The target is a GatB/YqeY domain-containing protein, possibly just one domain of it. The site is a mostly helical surface where exposed phenylalanines, alanines and a leucine sit among many charged side chains.

Target sequence: MSEIKMKLQNDLKNAMKTQDTFMRDVIRFLMSALKQIEVDERKELSDADIIKIIQKSLKQRDDASLAFKEAGRMDLYEKEMKEASILKAYLPEQLSDEALRAILSKHIQALGLSNMKEIGKLMGAVLSECEGVADGKRINAIAKELLA

Starting design, a 94-residue minibinder: SEVAELLRELEEAIERNPDMSIAEARRILRAIDRAGDPQFIPLAEAFLSQLEAQEPRRRARGGGGDEEDDEELAELLQEVQEVARRLIARRRRQ

Co-folded model of the target and the binder:
Amino acid sequence: MSEIKMKLQNDLKNAMKTQDTFMRDVIRFLMSALKQIEVDERKELSDADIIKIIQKSLKQRDDASLAFKEAGRMDLYEKEMKEASILKAYLPEQLSDEALRAILSKHIQALGLSNMKEIGKLMGAVLSECEGVADGKRINAIAKELLA
Amino acid sequence: SEVAELLRELEEAIERNPDMSIAEARRILRAIDRAGDPQFIPLAEAFLSQLEAQEPRRRARGGGGDEEDDEELAELLQEVQEVARRLIARRRRQ
Repeated sequence: MSEIKMKLQNDLKNAMKTQDTFMRDVIRFLMSALKQIEVDERKELSDADIIKIIQKSLKQRDDASLAFKEAGRMDLYEKEMKEASILKAYLPEQLSDEALRAILSKHIQALGLSNMKEIGKLMGAVLSECEGVADGKRINAIAKELLA
Repeated sequence: SEVAELLRELEEAIERNPDMSIAEARRILRAIDRAGDPQFIPLAEAFLSQLEAQEPRRRARGGGGDEEDDEELAELLQEVQEVARRLIARRRRQ
């Protein structure tokens, strides 16, 4: 079983025990969403899969929180921020831009890469090392800067 | 237009029934989600507020089975928020 799923299950049990209904509702909804995806795709989600799902949710929540704030719905804005804080706890510590540049530069040098045509080779080489600790769009953006 | 007519119908349904059942609330939410039009964002926000107002009344009534009703309402609130997030995302792409 995924380590993130185990943590979610334990945190749900604790939230129920301590009557933390806000935490319970957030975790339960996430776990239900994960289960729905597993049914739809007919596979068990890895930690890497779950991290991507959480990152996508956090992006959508950021967009929604801004929209709620602009609409004067500060109650919904604050709710989204609090829920996002809970979800972030399930992500591993993310690499800094500096650390990510160092990893990408190391692979560029080791593979002798010099131009954008080779970005696929770079992405393939760093995928497993950066999985879960850096968002793929972020990796791609920095890789483009380094290979330009 | 069909969107404007549906929006008006759903606004009236919500206003007419401030203590609607969870089943009726899910029917309304599904209609909003199927329509998928950003014009429904203010309605989804208002609907969320109305449903949140039901939590204190449900808790005050007490009695057996209240935990299951509370959990169903909590799930519904999360679903309404999620639909609102999807509508907002659609608006940004336009």

The binder met this surface with its third and fourth helices, and a script chose the swaps. Every structure and binding outcome here was computed, and nothing was measured at the bench.

The first design combined Leu48→Asn + Glu71→Ile + Gln78→Arg. The binder's Leu48 had rested on target Leu76, Glu71 had formed a salt bridge with target Arg28, and Gln78 had lain against target Phe29 while hydrogen-bonding to Glu83. It ranked far worse, with no reliable pose predicted. Disturbing such widely spaced contacts together may have been too much, but no single swap could be blamed.

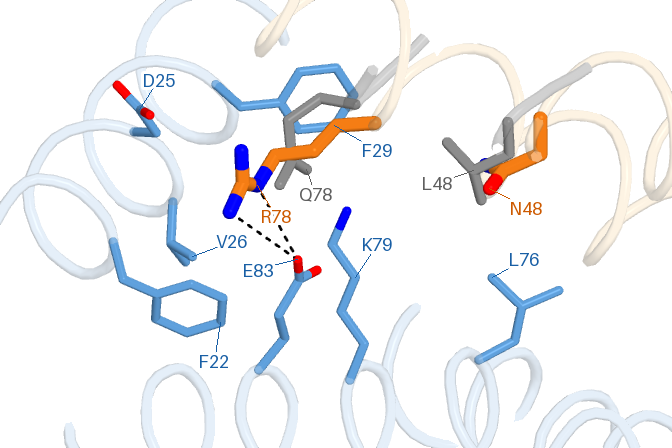
Leu48→Asn and Gln78→Arg near target Phe29, Leu76 and Glu83, with old side chains in gray, new ones in orange and target residues in blue. The close-ups each come from a single predicted structure, whose polar contacts are dashed; only those that persist from model to model count as bonds in the text.

Glu52→Gln neutralized a binder residue that paired with target Lys79 but also sat close to the target's negative Asp75. The modelled interface improved, and this became the working design. Gln52 only grazed those residues, so relief from repulsion probably outweighed the lost salt bridge.

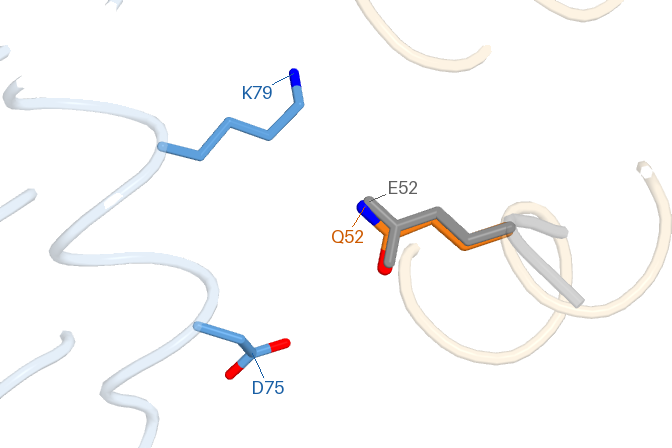
Glu52→Gln beside target Asp75 and Lys79.

Glu79→Gln made the same change at a binder position that just brushed target Phe29. The ranking held steady, and the swap was dropped. The glutamine was equally peripheral, suggesting that charge mattered little there.

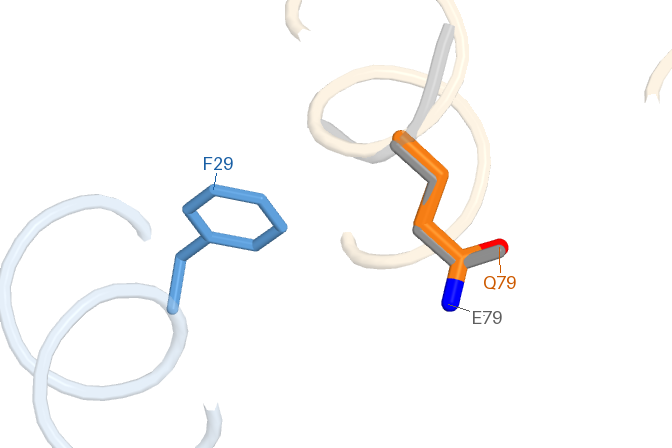
Glu79→Gln beside target Phe29.

Next came Glu71→Gly + Arg85→Met + Ile88→Leu. Glu71 had paired with target Arg28. Arg85 had lain across target Arg61 and Ala64 and bridged to Glu80 and Glu83, while Ile88 had covered target Asp63, Ala64, Ala67 and Phe68. The design came out far behind in the prediction and could not be placed with confidence. Lost charge pairs, altered packing or a helix loosened by glycine could each have contributed.

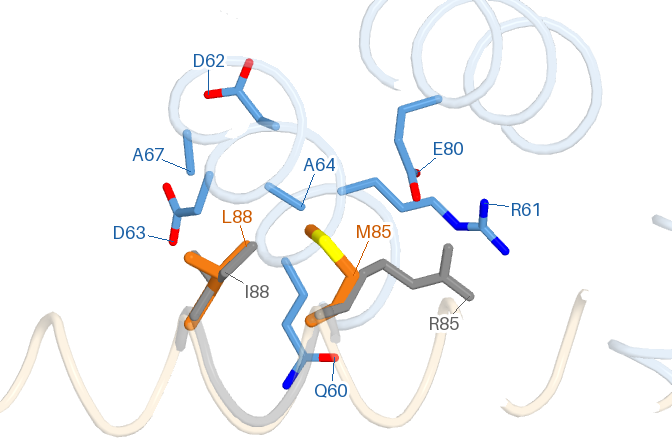
Arg85→Met and Ile88→Leu, laid onto the earlier pose, near target Arg61, Ala64, Ala67 and Glu80.

Glu71→Leu, on its own, replaced the binder's partner for target Arg28 with a hydrophobic side chain. It was predicted to stabilize the complex and joined the working design. Leu71 settled against target Arg24 and Arg28, and the binder's Glu75 took over the salt bridge. Arginine has a greasy stem beneath its charged tip, so the binder probably gained packing while keeping a charge partner one helical turn away.

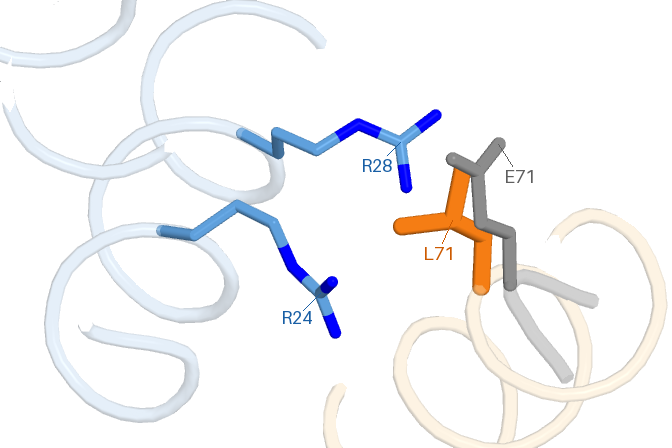
Glu71→Leu beside target Arg24 and Arg28.

Glu75→Asp shortened that new partner of target Arg28. The prediction was essentially unchanged, and the swap was not kept. Aspartate still made the salt bridge, so either length of acid seemed to serve.

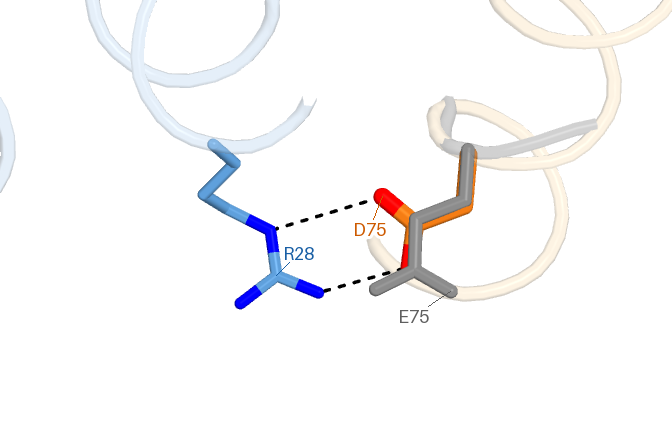
Glu75→Asp beside target Arg28.

The same swap returned in Ser49→Asp + Glu75→Asp + Gln81→Lys. Ser49 had hydrogen-bonded to target Arg73, Glu75 had paired with Arg28, and Gln81 had hydrogen-bonded to target Lys79, Glu80 and Glu83. This ranked about level with the working design, which stayed in place. The binder's Asp75 held Arg28, and Asp49 and Lys81 formed salt bridges with target Arg73 and Glu83. Those gains may have been offset by the lost hydrogen bonds and by Asp49 lying near the target's own Asp75.

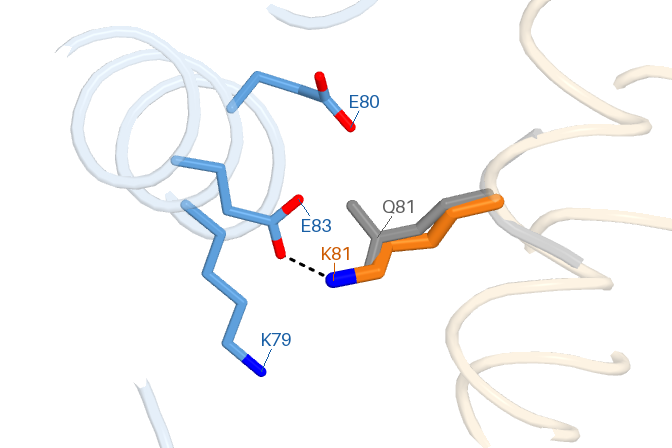
Gln81→Lys among target Lys79, Glu80 and Glu83.

Leu71→Gln + Gln78→Trp + Glu79→Met altered the binder residue resting on target Arg24 and Arg28, the one linking Phe29 and Glu83, and the one skimming Phe29. The modelled interface deteriorated. Trp78 spread over target Val26, Phe29, Arg61 and Glu83, Gln71 hydrogen-bonded to Arg28, and Met79 found no lasting partner. However, the packing on Arg24, the hydrogen bonds to Glu83 and binder Glu75's salt bridge were gone. The bulky ring may have shifted the helix, though the swaps could not be separated.

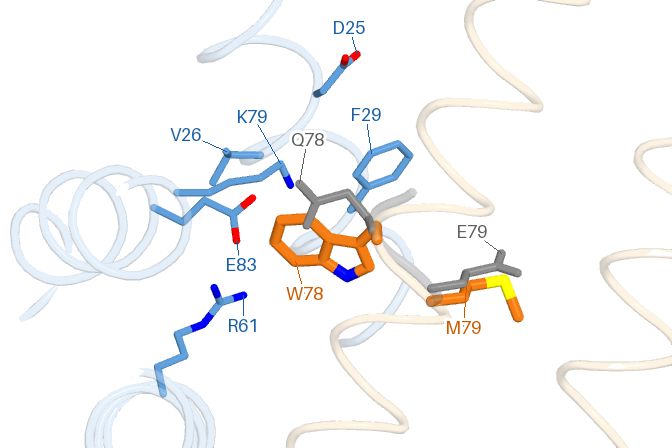
Gln78→Trp and Glu79→Met near target Val26, Phe29, Arg61 and Glu83.

In Ser49→Thr + Leu71→Pro + Gln94→Arg, the original residues were a hydrogen-bond partner of target Arg73, the leucine on Arg24 and Arg28, and a chain end with no stable contact. The design ranked worse. Thr49 kept the hydrogen bond and Arg94 stayed free, but Pro71 hardly reached Arg28, and binder Glu75 lost its salt bridge. Proline, which disrupts helices, was the likeliest cause.

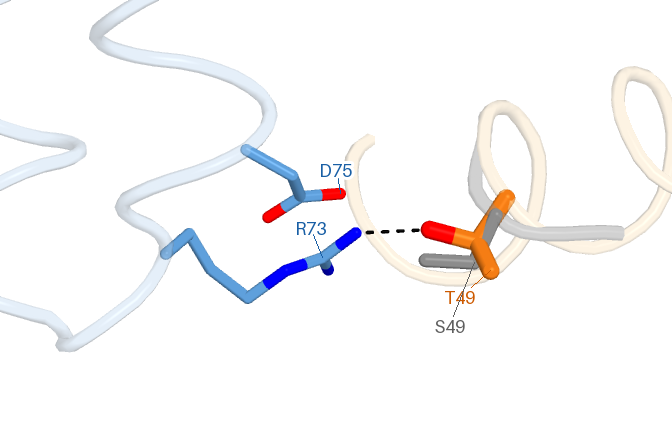
Ser49→Thr near target Arg73 and Asp75.

Arg85→Met + Ile88→Val + Arg91→Ile reworked successive turns of the binder's fourth helix. Arg85 had paired with target Glu80, Ile88 had covered Ala64, Ala67 and Phe68, and Arg91 had lightly touched Ala67. The swaps were predicted to destabilize the complex severely, and no dependable pose emerged. Arg85→Met, shared with an earlier design that lost its pose, was a suspect, although valine would also offer less packing surface.

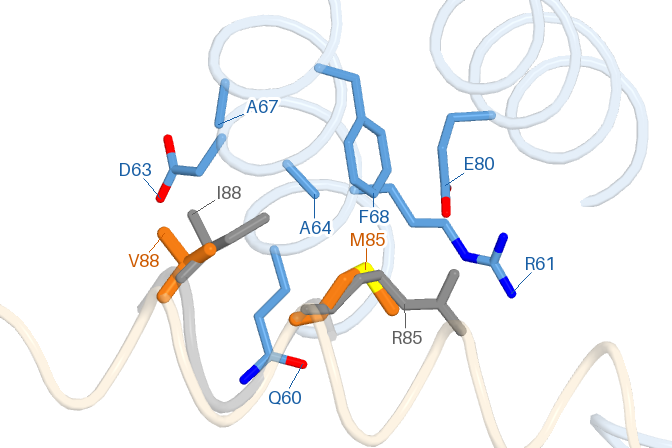
Arg85→Met and Ile88→Val, laid onto the earlier pose, near target Ala64, Ala67, Phe68 and Glu80.

Ser49→Asp was then tried alone, at the binder's hydrogen bond to target Arg73. It came out even in the prediction and was set aside. Both Asp49 and binder Glu45 formed salt bridges with Arg73, but Glu45 lost its backbone hydrogen bond there, and Asp49 sat near target Asp75. Attraction and repulsion may have roughly cancelled.

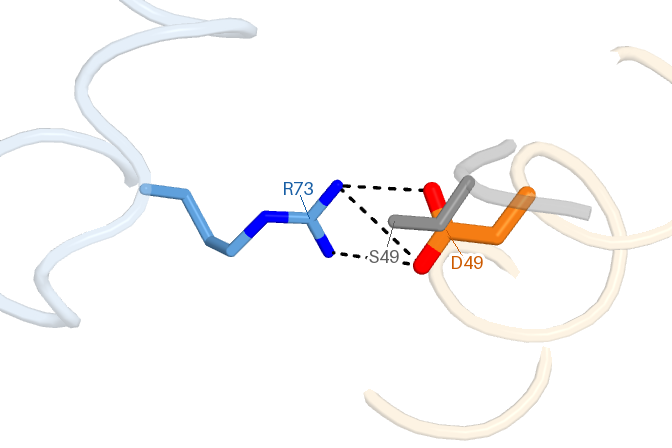
Ser49→Asp beside target Arg73.

Ala46→Asp + Leu71→Val + Glu75→Leu changed a binder residue at the fringe of target Arg73, the leucine on Arg24 and Arg28, and the acid paired with Arg28. The modelled interface deteriorated sharply. Asp46 remained marginal, Val71 reached only Arg28, and Leu75 made no consistent contact. Losing packing and charge pairing at the same patch was a plausible explanation.

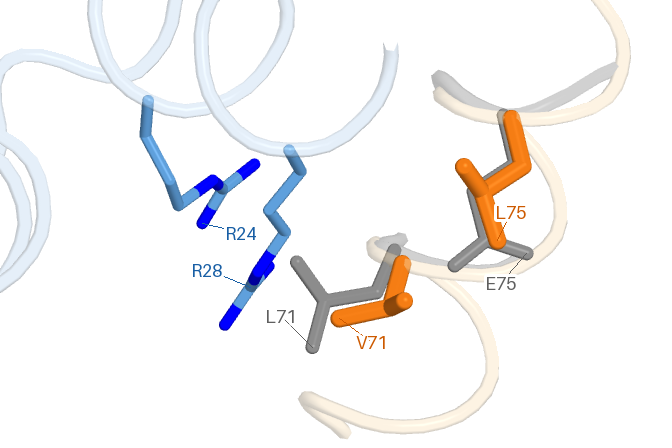
Leu71→Val and Glu75→Leu near target Arg24 and Arg28.

Leu48→Met lengthened the binder side chain resting on target Leu76. The ranking scarcely moved, so leucine stayed. Methionine reached target Phe68 as well, but its flexibility may have offset the wider contact.

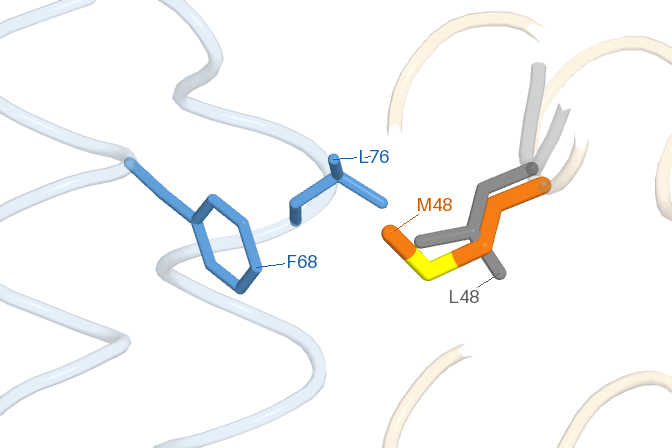
Leu48→Met beside target Phe68 and Leu76.

Glu75→Asp + Leu77→Ile + Glu82→Asp was a conservative set. Glu75 had paired with target Arg28, Leu77 had lacked a regular partner, and Glu82 had leaned on target Phe29. It came out ahead in the prediction and became the working design. Both aspartates kept the old contacts, and Ile77 grazed target Lys79. The binder's Gln78 gained packing on target Asp25, while Gln81 shifted its packing from Lys79 to Glu80. These small changes did not clearly explain the gain. Glu75→Asp alone had been neutral, which pointed to the other swaps or to the combination.

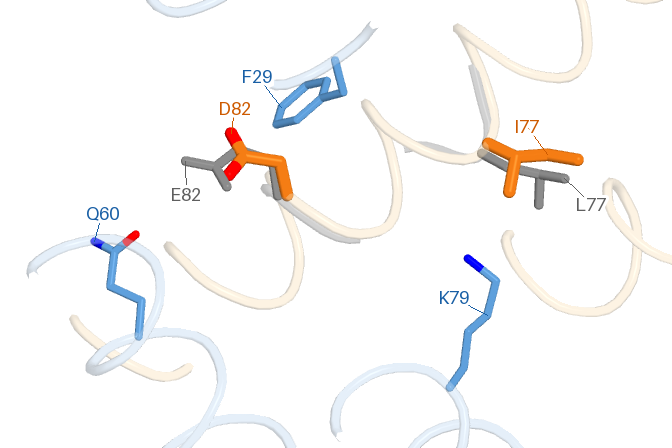
Leu77→Ile and Glu82→Asp near target Phe29, Gln60 and Lys79.

Arg85→Met, by itself, removed the charge from a binder residue that lay along target Arg61 and Ala64 and paired with Glu80. The design ranked far worse and had no trustworthy pose. Methionine is also long and would avoid the like charge of Arg61, so the lost salt bridge was the probable cause. This swap might therefore have been enough to undo both earlier designs that contained it.

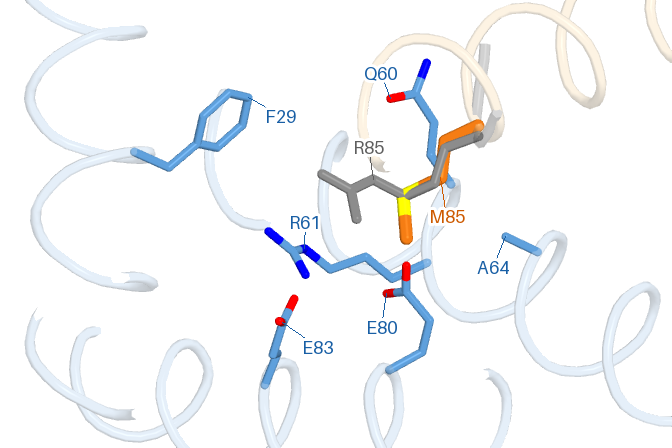
Arg85→Met, laid onto the earlier pose, near target Arg61, Ala64, Glu80 and Glu83.

Asp82→Asn neutralized the binder residue against target Phe29. The modelled interface neither improved nor deteriorated appreciably, and aspartate was retained. Asparagine made the same contact, suggesting that it did not depend on charge.

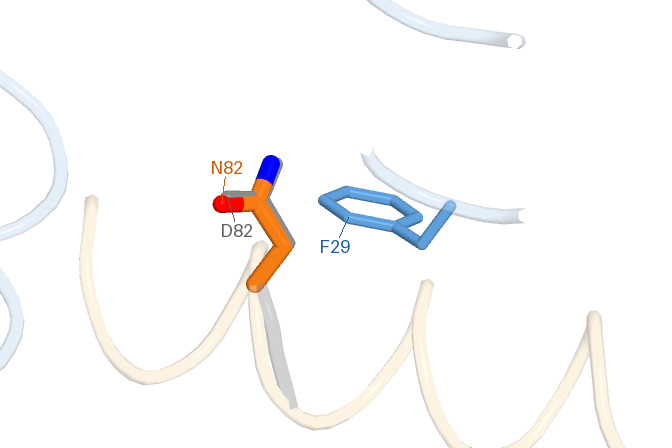
Asp82→Asn beside target Phe29.

The best design overall carried Glu52→Gln + Glu71→Leu + Glu75→Asp + Leu77→Ile + Glu82→Asp. It ranked far better than the start, with a confidently predicted interface.

Final sequence: SEVAELLRELEEAIERNPDMSIAEARRILRAIDRAGDPQFIPLAEAFLSQLQAQEPRRRARGGGGDEEDDLELADLIQEVQDVARRLIARRRRQ

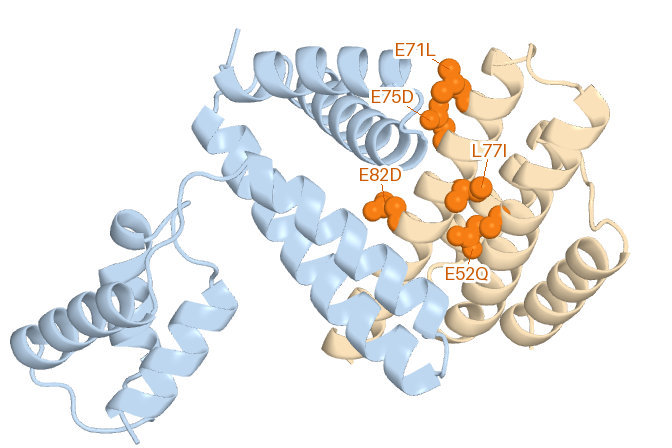
The final complex, with the target in pale blue, the binder in pale orange and side chains that differ from the start as orange spheres.

Against this target, the predictions most clearly favor keeping arginine at binder position 85, paired with target Glu80. They also favor leucine at 71 against the stems of target Arg24 and Arg28, an acid of either length at 75 to meet Arg28, and neutral glutamine at 52, near target Asp75. Binder position 48 accepted leucine or methionine over target Leu76, while charge made little difference at 49, 79 and 82.

The best model also used binder Ile88 over target Ala64, Ala67 and Phe68, and Gln78 and Gln81 as hydrogen-bond partners for Glu83, though none of these was swapped alone. Binder Glu45 met target Phe68, Arg73 and Leu76, and Arg92 paired with target Asp63, both untested. The predictions argue against trading Arg85 for methionine and, less directly, against proline at 71, tryptophan at 78 or leaving target Arg28 without an acid. Extra salt bridges or broader packing did not reliably help, especially when they displaced existing hydrogen bonds or brought like charges together.